The target is an HTH hxlR-type domain-containing protein from Acinetobacter: MSKNYQKLEDVIGCKWSVSVLLAVATGINRPGMLEKHIDGISTKVLSERLRKLTVYGLLDKHSFAEIPPRTEYTLTLLGKKLISIIQQIHELDANSTDIH

The starting binder is an antibody Fv: VH: QVQLVQSGGEVKKPGASVKVSCKASGYTFTNYGISWVRQAPGQGLEWMGWIDTKKGKTNYEQKFQGRVTMTTDTSTGTAYMELRSLTSDDTAVYYCARQNTRYIYDFLFVRLDVWGQGTTVTVSS VL: DIQLTQSPDSLAVSLGERATINCKSSQSFASSKSTAQNFAWYQQKPGQPPKLLIYWVIIQYSGVPDRFSGSGSGTDFTLTISSLQAEDVAVYYCQQSSKDPQTFGGGTKVDIK

Co-folded model of the target and the binder:
């Protein structure tokens, strides 16, 4: 199994990694905002996931020299493609009936 | 290959009804919803409603409430849209579209990912 | 109901240049517990049905060329075609499906200059 596949497997199999990717995809891109909106995630787990997702090339980290300093994350092309693949995995399940 | 094939175009008089069919193939019919969208000549897209193909539950846009009926036949993988009390304002191309609705954890995804070829309905006196 | 306002109504772009289409929503899709922004872009050529390009603001649908990208948040959303090709001449529609009734923008016609 290639090293790159092991990274993707680590992400797909991790609720917190997927939840961070999806939250960033919706425009929630600062650590404090992410912690507030991802139910049950700790600061430590969030920081670890953000670091790993950045190292894996699924997120870009943007640091802004402001007072106070601001950090934002955006999805890379690979990150967007991975979300599309995750969607296809979930298409094997039944359509949701609980919307709206 | 995933495909939605609609019934042929129709010419109707005011006050009549039209029933458009939408035959799905290449996927499990009950795993996706069906939205109906129309487009008047030279105009944009107008959502009419959707049907949950597994449970048969419908949600209609208020403008059409009372004169539209959306149904399915799960044994044939076919969706139907019937529009009653037609007026010239109902002249349009009517599309069915596969509605992909999924939760991933707490995140809801909804999109119209596959469209039928369209059915032209012309209402004239 | 959520109204979507597209701008411009039409634009002409030289082959290989960037095209930018804007869509403004009458209200934000965000809620206190949901971050879902079910916002999509469709391409429609004359005599054809719409084709899904982008969903959830930024996610490319399968088979869509990488030159198509989406961005935005809150009430302001953008479709960008980074290098316009001849086959990209079409009408483009934004759409929201976060709240029923689902609604579409009025469309933006893209032509080659």
């Amino acid at each position: 199994m290639s090293k790159n596949y092991q990274k993707l497997e680590d992400v797909i199999g991790c609720k917190w990694s997927v939840s961070v990717l999806l939250a960033v995809a919706t425009g929630i891109n600062r650590p404090g905002m992410l912690e507030k909106h991802i139910d049950g995630i700790s600061t430590k787990v969030l920081s670890e996931r953000l670091r790993k997702l950045t190292v894996y090339g699924l997120l870009d980290k943007h640091s802004f020299a402001e007072i106070p300093p601001r950090t934002e994350y955006t999805l890379t092309l690979l990150g967007k493609k991975l979300i599309s693949i995750i969607q296809q995995i979930h298409e094997l399940d039944a359509n949701s009936t609980d919307i709206h | 290959q995933v495909q939605l094939v609609q019934s042929g175009g129709e010419v109707k008089k005011p006050g009549a009804s039209v029933k458009v069919s939408c035959k799905a193939s290449g996927y499990t019919f009950t795993n996706y919803g069906i939205s109906w969208v129309r487009q008047a000549p030279g105009q944009g897209l107008e959502w009419m409603g959707w049907i949950d193909t597994k449970k048969g539950k419908t949600n209609y846009e208020q403008k059409f409430q009372g004169r539209v009926t959306m149904t399915t036949d799960t044994s044939t993988g076919t969706a139907y849209m019937e529009l009653r009390s037609l007026t010239s304002d109902d002249t349009a191309v009517y599309y069915c579209a596969r509605q992909n609705t999924r939760y991933i954890y707490d995140f809801l995804f909804v999109r119209l990912d596959v469209w039928g070829q369209g059915t032209t309905v012309t209402v004239s006196s | 109901d959520i109204q979507l306002t597209q701008s411009p109504d039409s634009l002409a772009v030289s082959l290989g240049e960037r095209a930018t289409i804007n869509c403004k929503s009458s209200q934000s899709f965000a809620s206190s517990k949901s971050t879902a922004q079910n916002f999509a872009w469709y391409q429609q050529k004359p005599g054809q049905p719409p084709k899904l390009l982008i969903y959830w603001v930024i996610i490319q649908y399968s088979g869509v060329p990488d030159r198509f990208s989406g961005s935005g948040s809150g009430t302001d959303f953008t479709l960008t075609i980074s290098s316009l090709q001849a086959e990209d001449v079409a009408v483009y529609y934004c759409q929201q499906s976060s709240k029923d009734p689902q609604t579409f923008g009025g469309g933006t016609k893209v032509d080659i200059k």

Heavy and light chain residues carry the prefixes H: and L:, and target residues carry none. Numbering is sequential along each chain.

The site is mostly helical. The CDR-H3 loop lies against Val18, Leu22, Ile86 and His90 and makes polar contacts with Gln87 and Glu91, while CDR-L2 covers Ala25, Thr26, Lys80 and Ile83. Every structure and binding outcome here comes from computation, not measurement. The starting design is the first running best.

What happens with H:Tyr105 to Phe in CDR-H3 and L:Ser97 to Arg in CDR-L3?

Prediction: The candidate scores below the running best. H:Phe105 still rests on Lys15 and Val18 without the hydroxyl, while L:Arg97 loses serine's faint contact with His100. The pose shifts, separating H:Trp50 from Ile99 and breaking the hydrogen bond from H:Arg102 to the His90 backbone. Either substitution could be responsible.

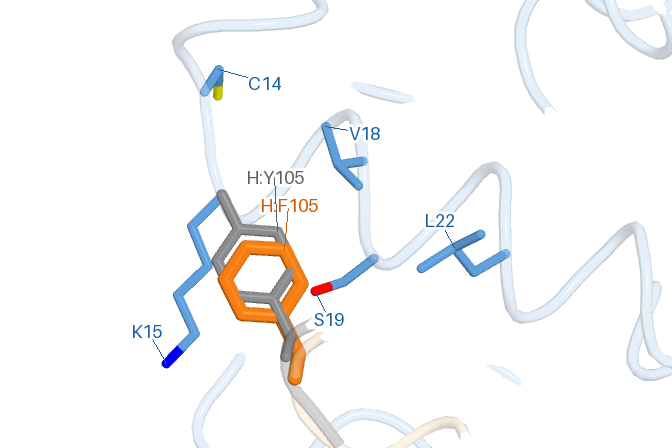
H:Tyr105 to Phe near Lys15 and Val18, with the old side chain gray, the new one orange and target residues blue. In every panel, a dashed line is a polar contact in that particular model; the text goes by what most predictions agree on, which may be fewer bonds.

How does a larger ring fare, H:Tyr103 to Trp in CDR-H3?

Prediction: It scores about level, and the running best stands. Tyrosine grazes His90, Ser96 and Asp98, and tryptophan only His90, so the extra aromatic surface apparently finds little to cover.

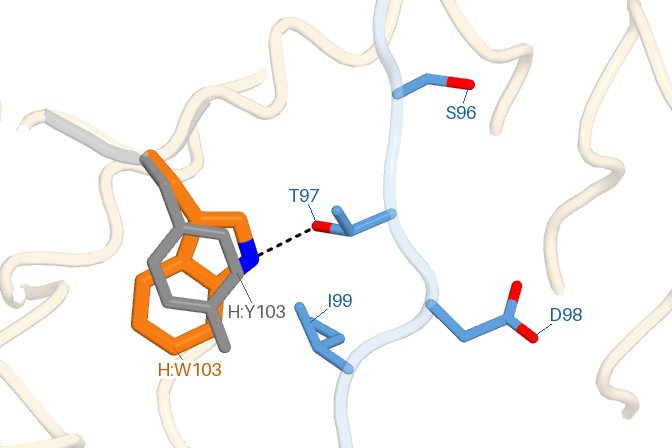
H:Tyr103 to Trp near Ser96, Asp98 and Ile99.

What about adding a hydroxyl, L:Ala36 to Ser in CDR-L1?

Prediction: Predicted affinity is essentially unchanged, and alanine stays. Neither residue holds a contact with the target. Elsewhere, H:Arg102 loses hydrogen bonds to the backbone of His90 and Glu91, at no evident cost.

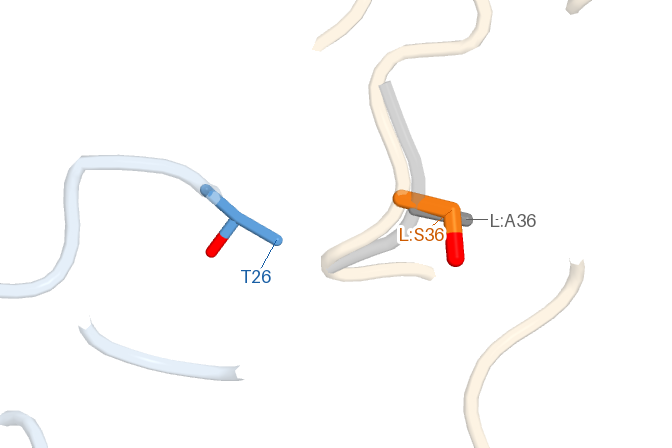
L:Ala36 to Ser, shown with Thr26.

What follows from H:Tyr103 to Ala with L:Ser32 to Gly in CDR-L1?

Prediction: The pair is predicted to impair binding. H:Ala103 has no lasting target contact, and L:Gly32 brushes Ile28 where serine brushed His37. The binder shifts, and H:Trp50 leaves Ile99. Since tryptophan is tolerated at H:103, a ring may support the loop, but glycine's flexibility could also explain the loss.

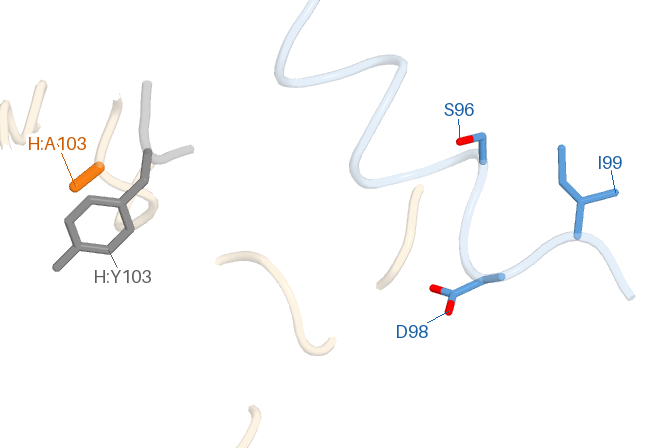
H:Tyr103 to Ala near Ser96, Asp98 and Ile99.

What does a positive charge do in CDR-H3, as H:Thr101 to Lys?

Prediction: Predicted affinity decreases sharply. Threonine only skims Ser96, yet with lysine the binder cannot be placed reliably, leaving no contacts to interpret. Perhaps the loop's shape depends on a short, branched residue here.

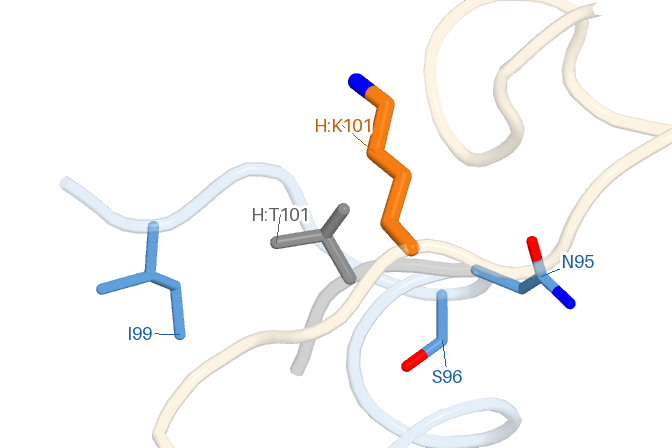
H:Thr101 to Lys, shown with Asn95, Ser96 and Ile99.

How about H:Thr28 to Arg in CDR-H1 with H:Phe109 to Ile in CDR-H3?

Prediction: This candidate scores above the running best, and both substitutions carry forward. H:Arg28 reaches Asp98 for a salt bridge where threonine had no stable contact. H:Ile109 gives up the ring's packing against Leu22 and Gln87, merely grazing Leu22. In the shifted pose, H:Asp106 pairs with Lys15 and H:Tyr32 hydrogen-bonds to Asn95. The new charge pairs plausibly help, though neither substitution is tested alone.

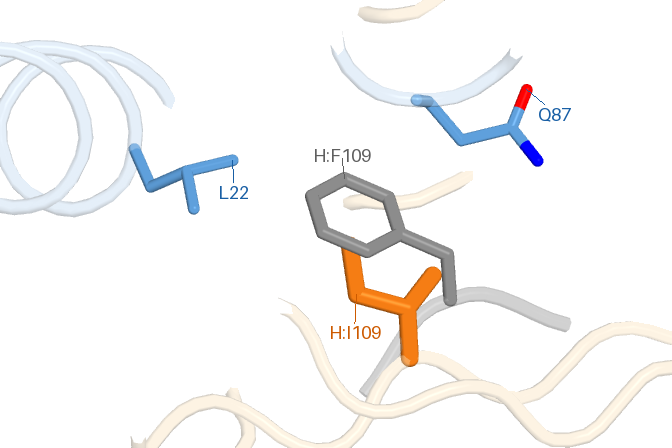
H:Phe109 to Ile near Leu22 and Gln87.

What comes of shortening two polar residues, H:Asn31 to Ser in CDR-H1 and L:Gln37 to Asn in CDR-L1?

Prediction: Modelled binding holds steady, and neither is kept. H:Ser31 hydrogen-bonds to the Ala94 backbone in place of Asn95. L:Asn37 retains the hydrogen bond and packing with Thr26 but no longer reaches Ile28 or His37, suggesting those outer contacts matter little.

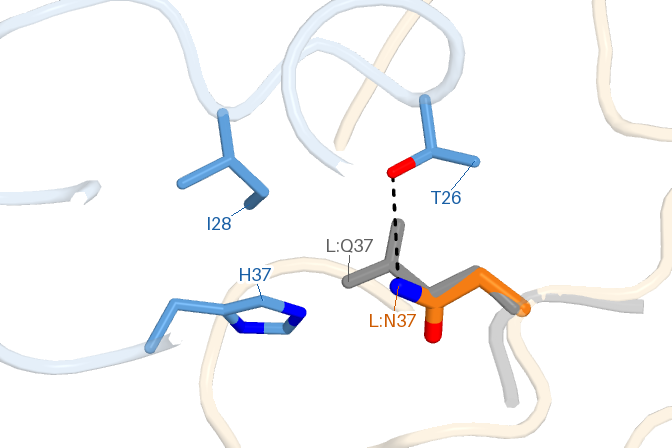
L:Gln37 to Asn near Thr26, Ile28 and His37.

What if a hydrophobic CDR-L2 residue becomes small and polar, L:Ile58 to Ser?

Prediction: The substitution is predicted to stabilize the complex and joins the running best. Isoleucine lies against Ala25, Leu75 and Lys80, whereas serine hydrogen-bonds to the Ala25 backbone. Neighboring L:Ile59 gains packing against Ala25 and Lys80, so serine may both supply a polar anchor and make room.

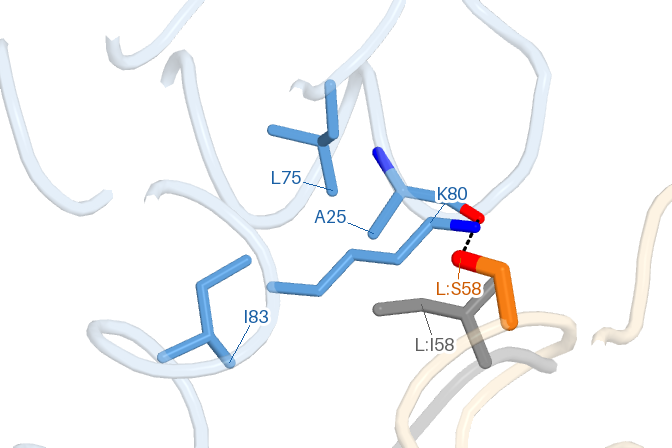
L:Ile58 to Ser near Ala25, Leu75 and Lys80.

On either side of that serine, what do L:Val57 to Met and L:Ile59 to Glu do?

Prediction: Predicted affinity decreases. L:Met57 touches Thr26 as valine does. L:Glu59 keeps Ile83 and hydrogen-bonds to the Ser84 backbone, but loses packing against Ala25, Lys80 and Ser84. Partly burying a charge may be costly, although methionine could contribute.

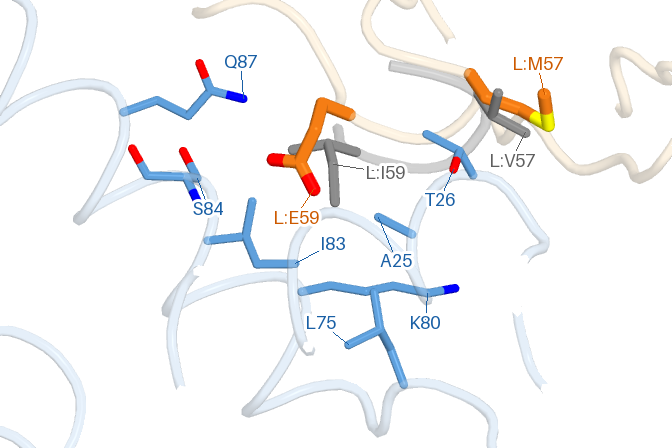
L:Val57 to Met and L:Ile59 to Glu near Thr26, Lys80, Ile83 and Ser84.

Where does H:Asn100 to Arg in CDR-H3, paired with L:Ser58 to Ala, leave the design?

Prediction: It scores below the running best. H:Arg100 replaces a hydrogen bond to Glu91 with a salt bridge and also bonds to Gln87. L:Ala58 touches Ala25 but lacks the hydroxyl that bonds to its backbone, and L:Ile59 loses Ala25. Those losses may outweigh the gains, or arginine itself may fit poorly.

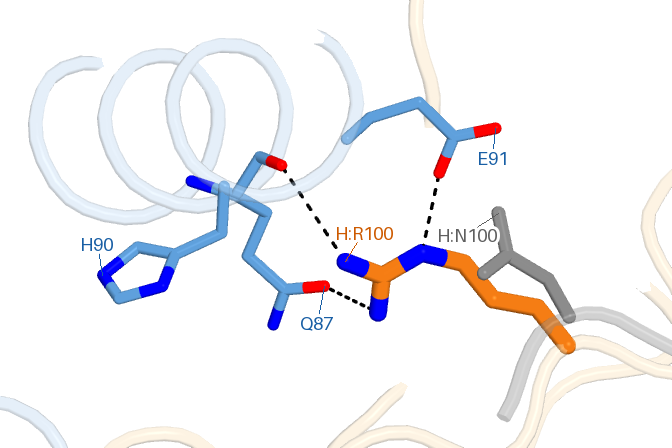
H:Asn100 to Arg near Gln87, His90 and Glu91.

Within CDR-L1, what is the effect of L:Ala30 to Tyr and L:Gln37 to Asp?

Prediction: The candidate roughly ties the running best and is set aside. L:Tyr30 settles against Ile28, which alanine hardly reaches, and L:Asp37 preserves the Thr26 contact. The added packing brings no apparent net benefit.

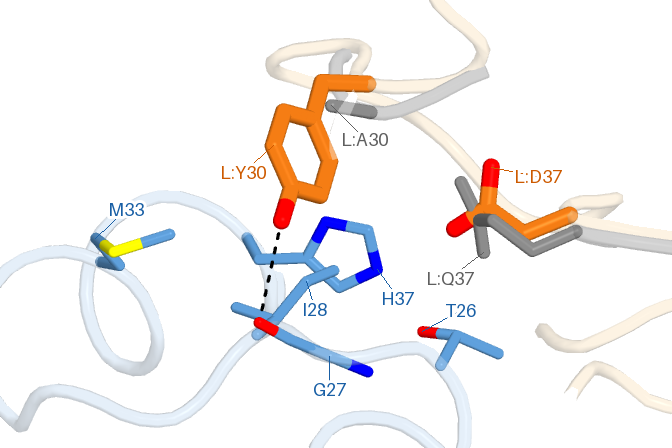
L:Ala30 to Tyr and L:Gln37 to Asp near Thr26 and Ile28.

How does the complex respond to L:Ile59 to Arg?

Prediction: The substitution is predicted to destabilize it severely. Of isoleucine's partners Ala25, Lys80, Ile83 and Ser84, arginine retains only Ile83, and L:Trp56 loses its packing against Leu22. A long, charged side chain probably suits this largely nonpolar surface poorly, especially beside Lys80.

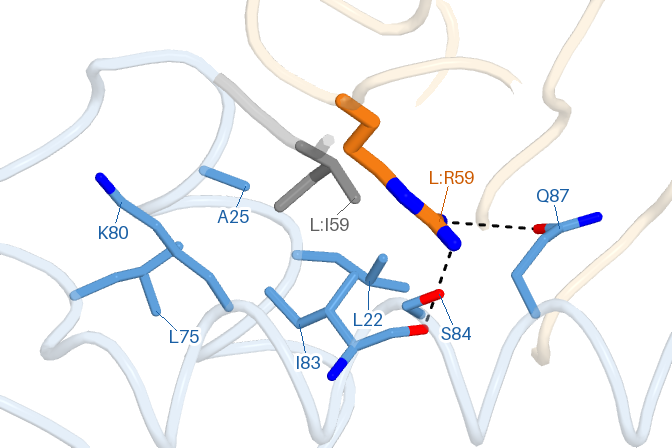
L:Ile59 to Arg near Ala25, Lys80, Ile83 and Ser84.

What about H:Arg111 to His in CDR-H3?

Prediction: Predicted affinity increases, and histidine enters the running best. By this stage arginine makes only glancing contact with Gln87 and Glu91, and histidine just brushes Gln87. H:Arg102 gains packing against Glu91 and H:Ile104 against Ile86, while H:Ile109 leaves Gln87. The benefit may be indirect, with a shorter side chain letting the loop settle.

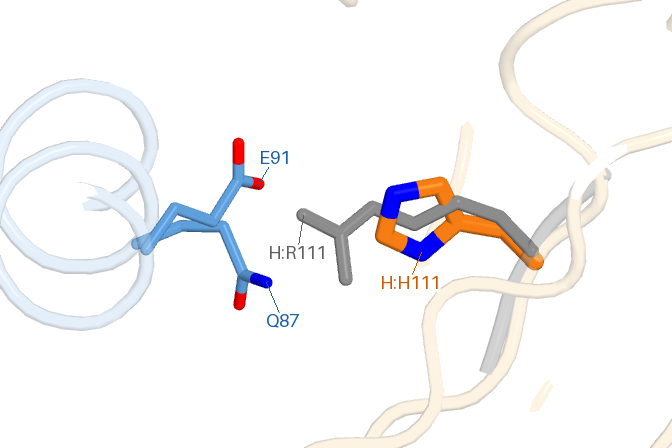
H:Arg111 to His near Gln87 and Glu91.

What happens when hydrophobic residues change shape, H:Ile104 to Leu in CDR-H3 and L:Ile59 to Met?

Prediction: The pair scores far below the running best. H:Leu104 keeps Leu22, Ile86, Gln87 and His90, and L:Met59 loses only Ser84. Elsewhere, the hydrogen bond from H:Asn100 to Glu91 disappears as others form. These contacts hardly explain so large a drop; isoleucine's branching may matter at either position.

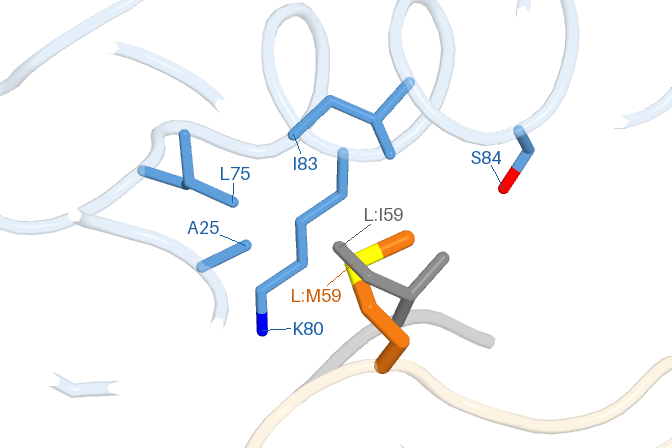
L:Ile59 to Met near Ala25, Lys80, Ile83 and Ser84.

How does an aromatic ring fare in CDR-L2, as L:Val57 to Tyr?

Prediction: It is predicted to impair binding greatly. Both residues lie against Thr26, and H:Arg98 even gains a salt bridge with Glu91, so the contacts leave the result unexplained. Together with the methionine candidate, it suggests little tolerance for bulk here.

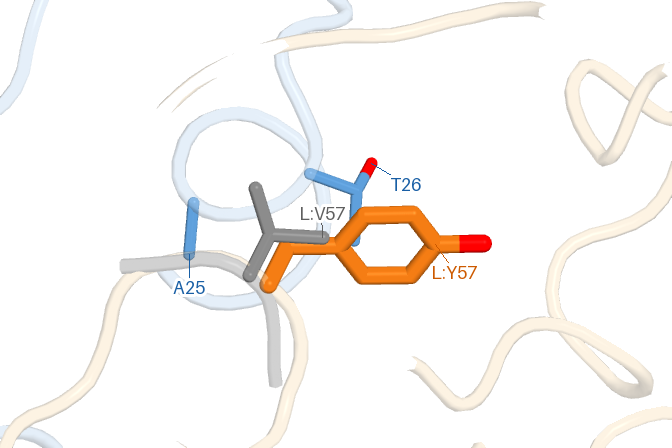
L:Val57 to Tyr near Ala25 and Thr26.

And what of a polar residue of similar size, L:Ile59 to Asn?

Prediction: Predicted affinity decreases steeply. Asparagine gives up isoleucine's packing and only skims Ile83, Ser84 and Gln87. L:Trp56 loses its hydrogen bond to the Leu22 backbone, and L:Asp66 its salt bridge with Lys81. Considering glutamate, arginine and methionine too, this position seems to need both nonpolar character and isoleucine's shape.

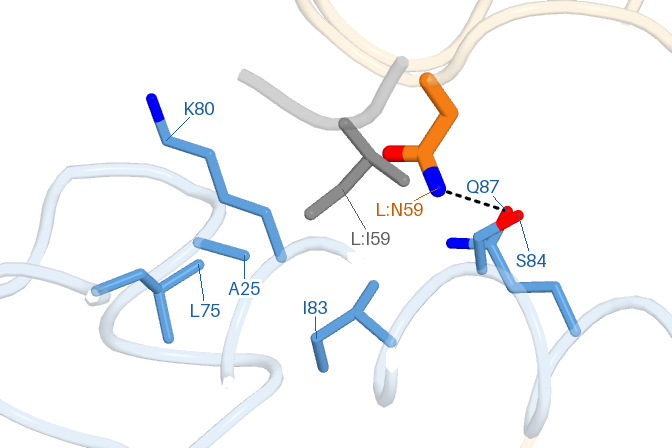
L:Ile59 to Asn near Ile83, Ser84 and Gln87.

The overall best carries H:Thr28 to Arg, H:Phe109 to Ile, H:Arg111 to His and L:Ile58 to Ser. It scores far above the start, with a confidently predicted interface.

Its sequence is: VH: QVQLVQSGGEVKKPGASVKVSCKASGYRFTNYGISWVRQAPGQGLEWMGWIDTKKGKTNYEQKFQGRVTMTTDTSTGTAYMELRSLTSDDTAVYYCARQNTRYIYDFLIVHLDVWGQGTTVTVSS VL: DIQLTQSPDSLAVSLGERATINCKSSQSFASSKSTAQNFAWYQQKPGQPPKLLIYWVSIQYSGVPDRFSGSGSGTDFTLTISSLQAEDVAVYYCQQSSKDPQTFGGGTKVDIK

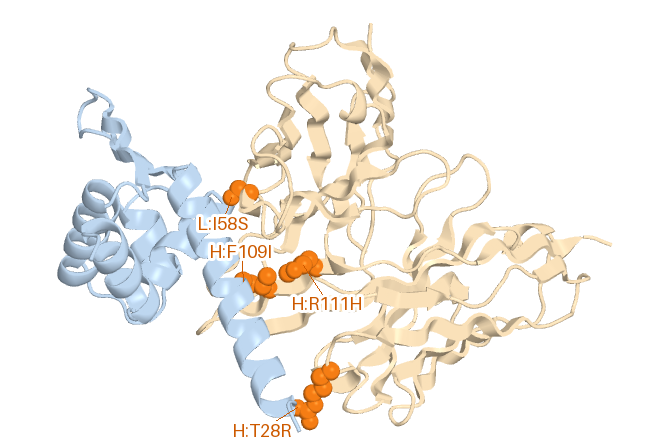
The final complex, with the target pale blue, the binder pale orange and side chains that differ from the start as orange spheres.

What, then, does this target want? The predictions favor a hydrophobic center: H:Ile104 against Leu22, Ile86 and His90, H:Tyr105 against Lys15 and Val18, and the rings of H:Phe107 and L:Trp56 around Leu22, although those two rings are never varied. In CDR-L2 they favor compact L:Val57 on Thr26, small L:Ser58 bonding to the Ala25 backbone, and branched, nonpolar L:Ile59 spanning Ala25, Lys80, Ile83 and Ser84.

Around that center, they favor histidine over arginine at H:111 and, as a pair, H:Ile109 with H:Arg28, which ends up resting against Asp98. H:Asn100 supplies a hydrogen bond to Glu91. They disfavor charged or polar residues at L:59, bulk at L:57 and lysine at H:101. An added contact does not by itself raise predicted affinity, so each substitution is best judged along with what its neighbors gain or lose.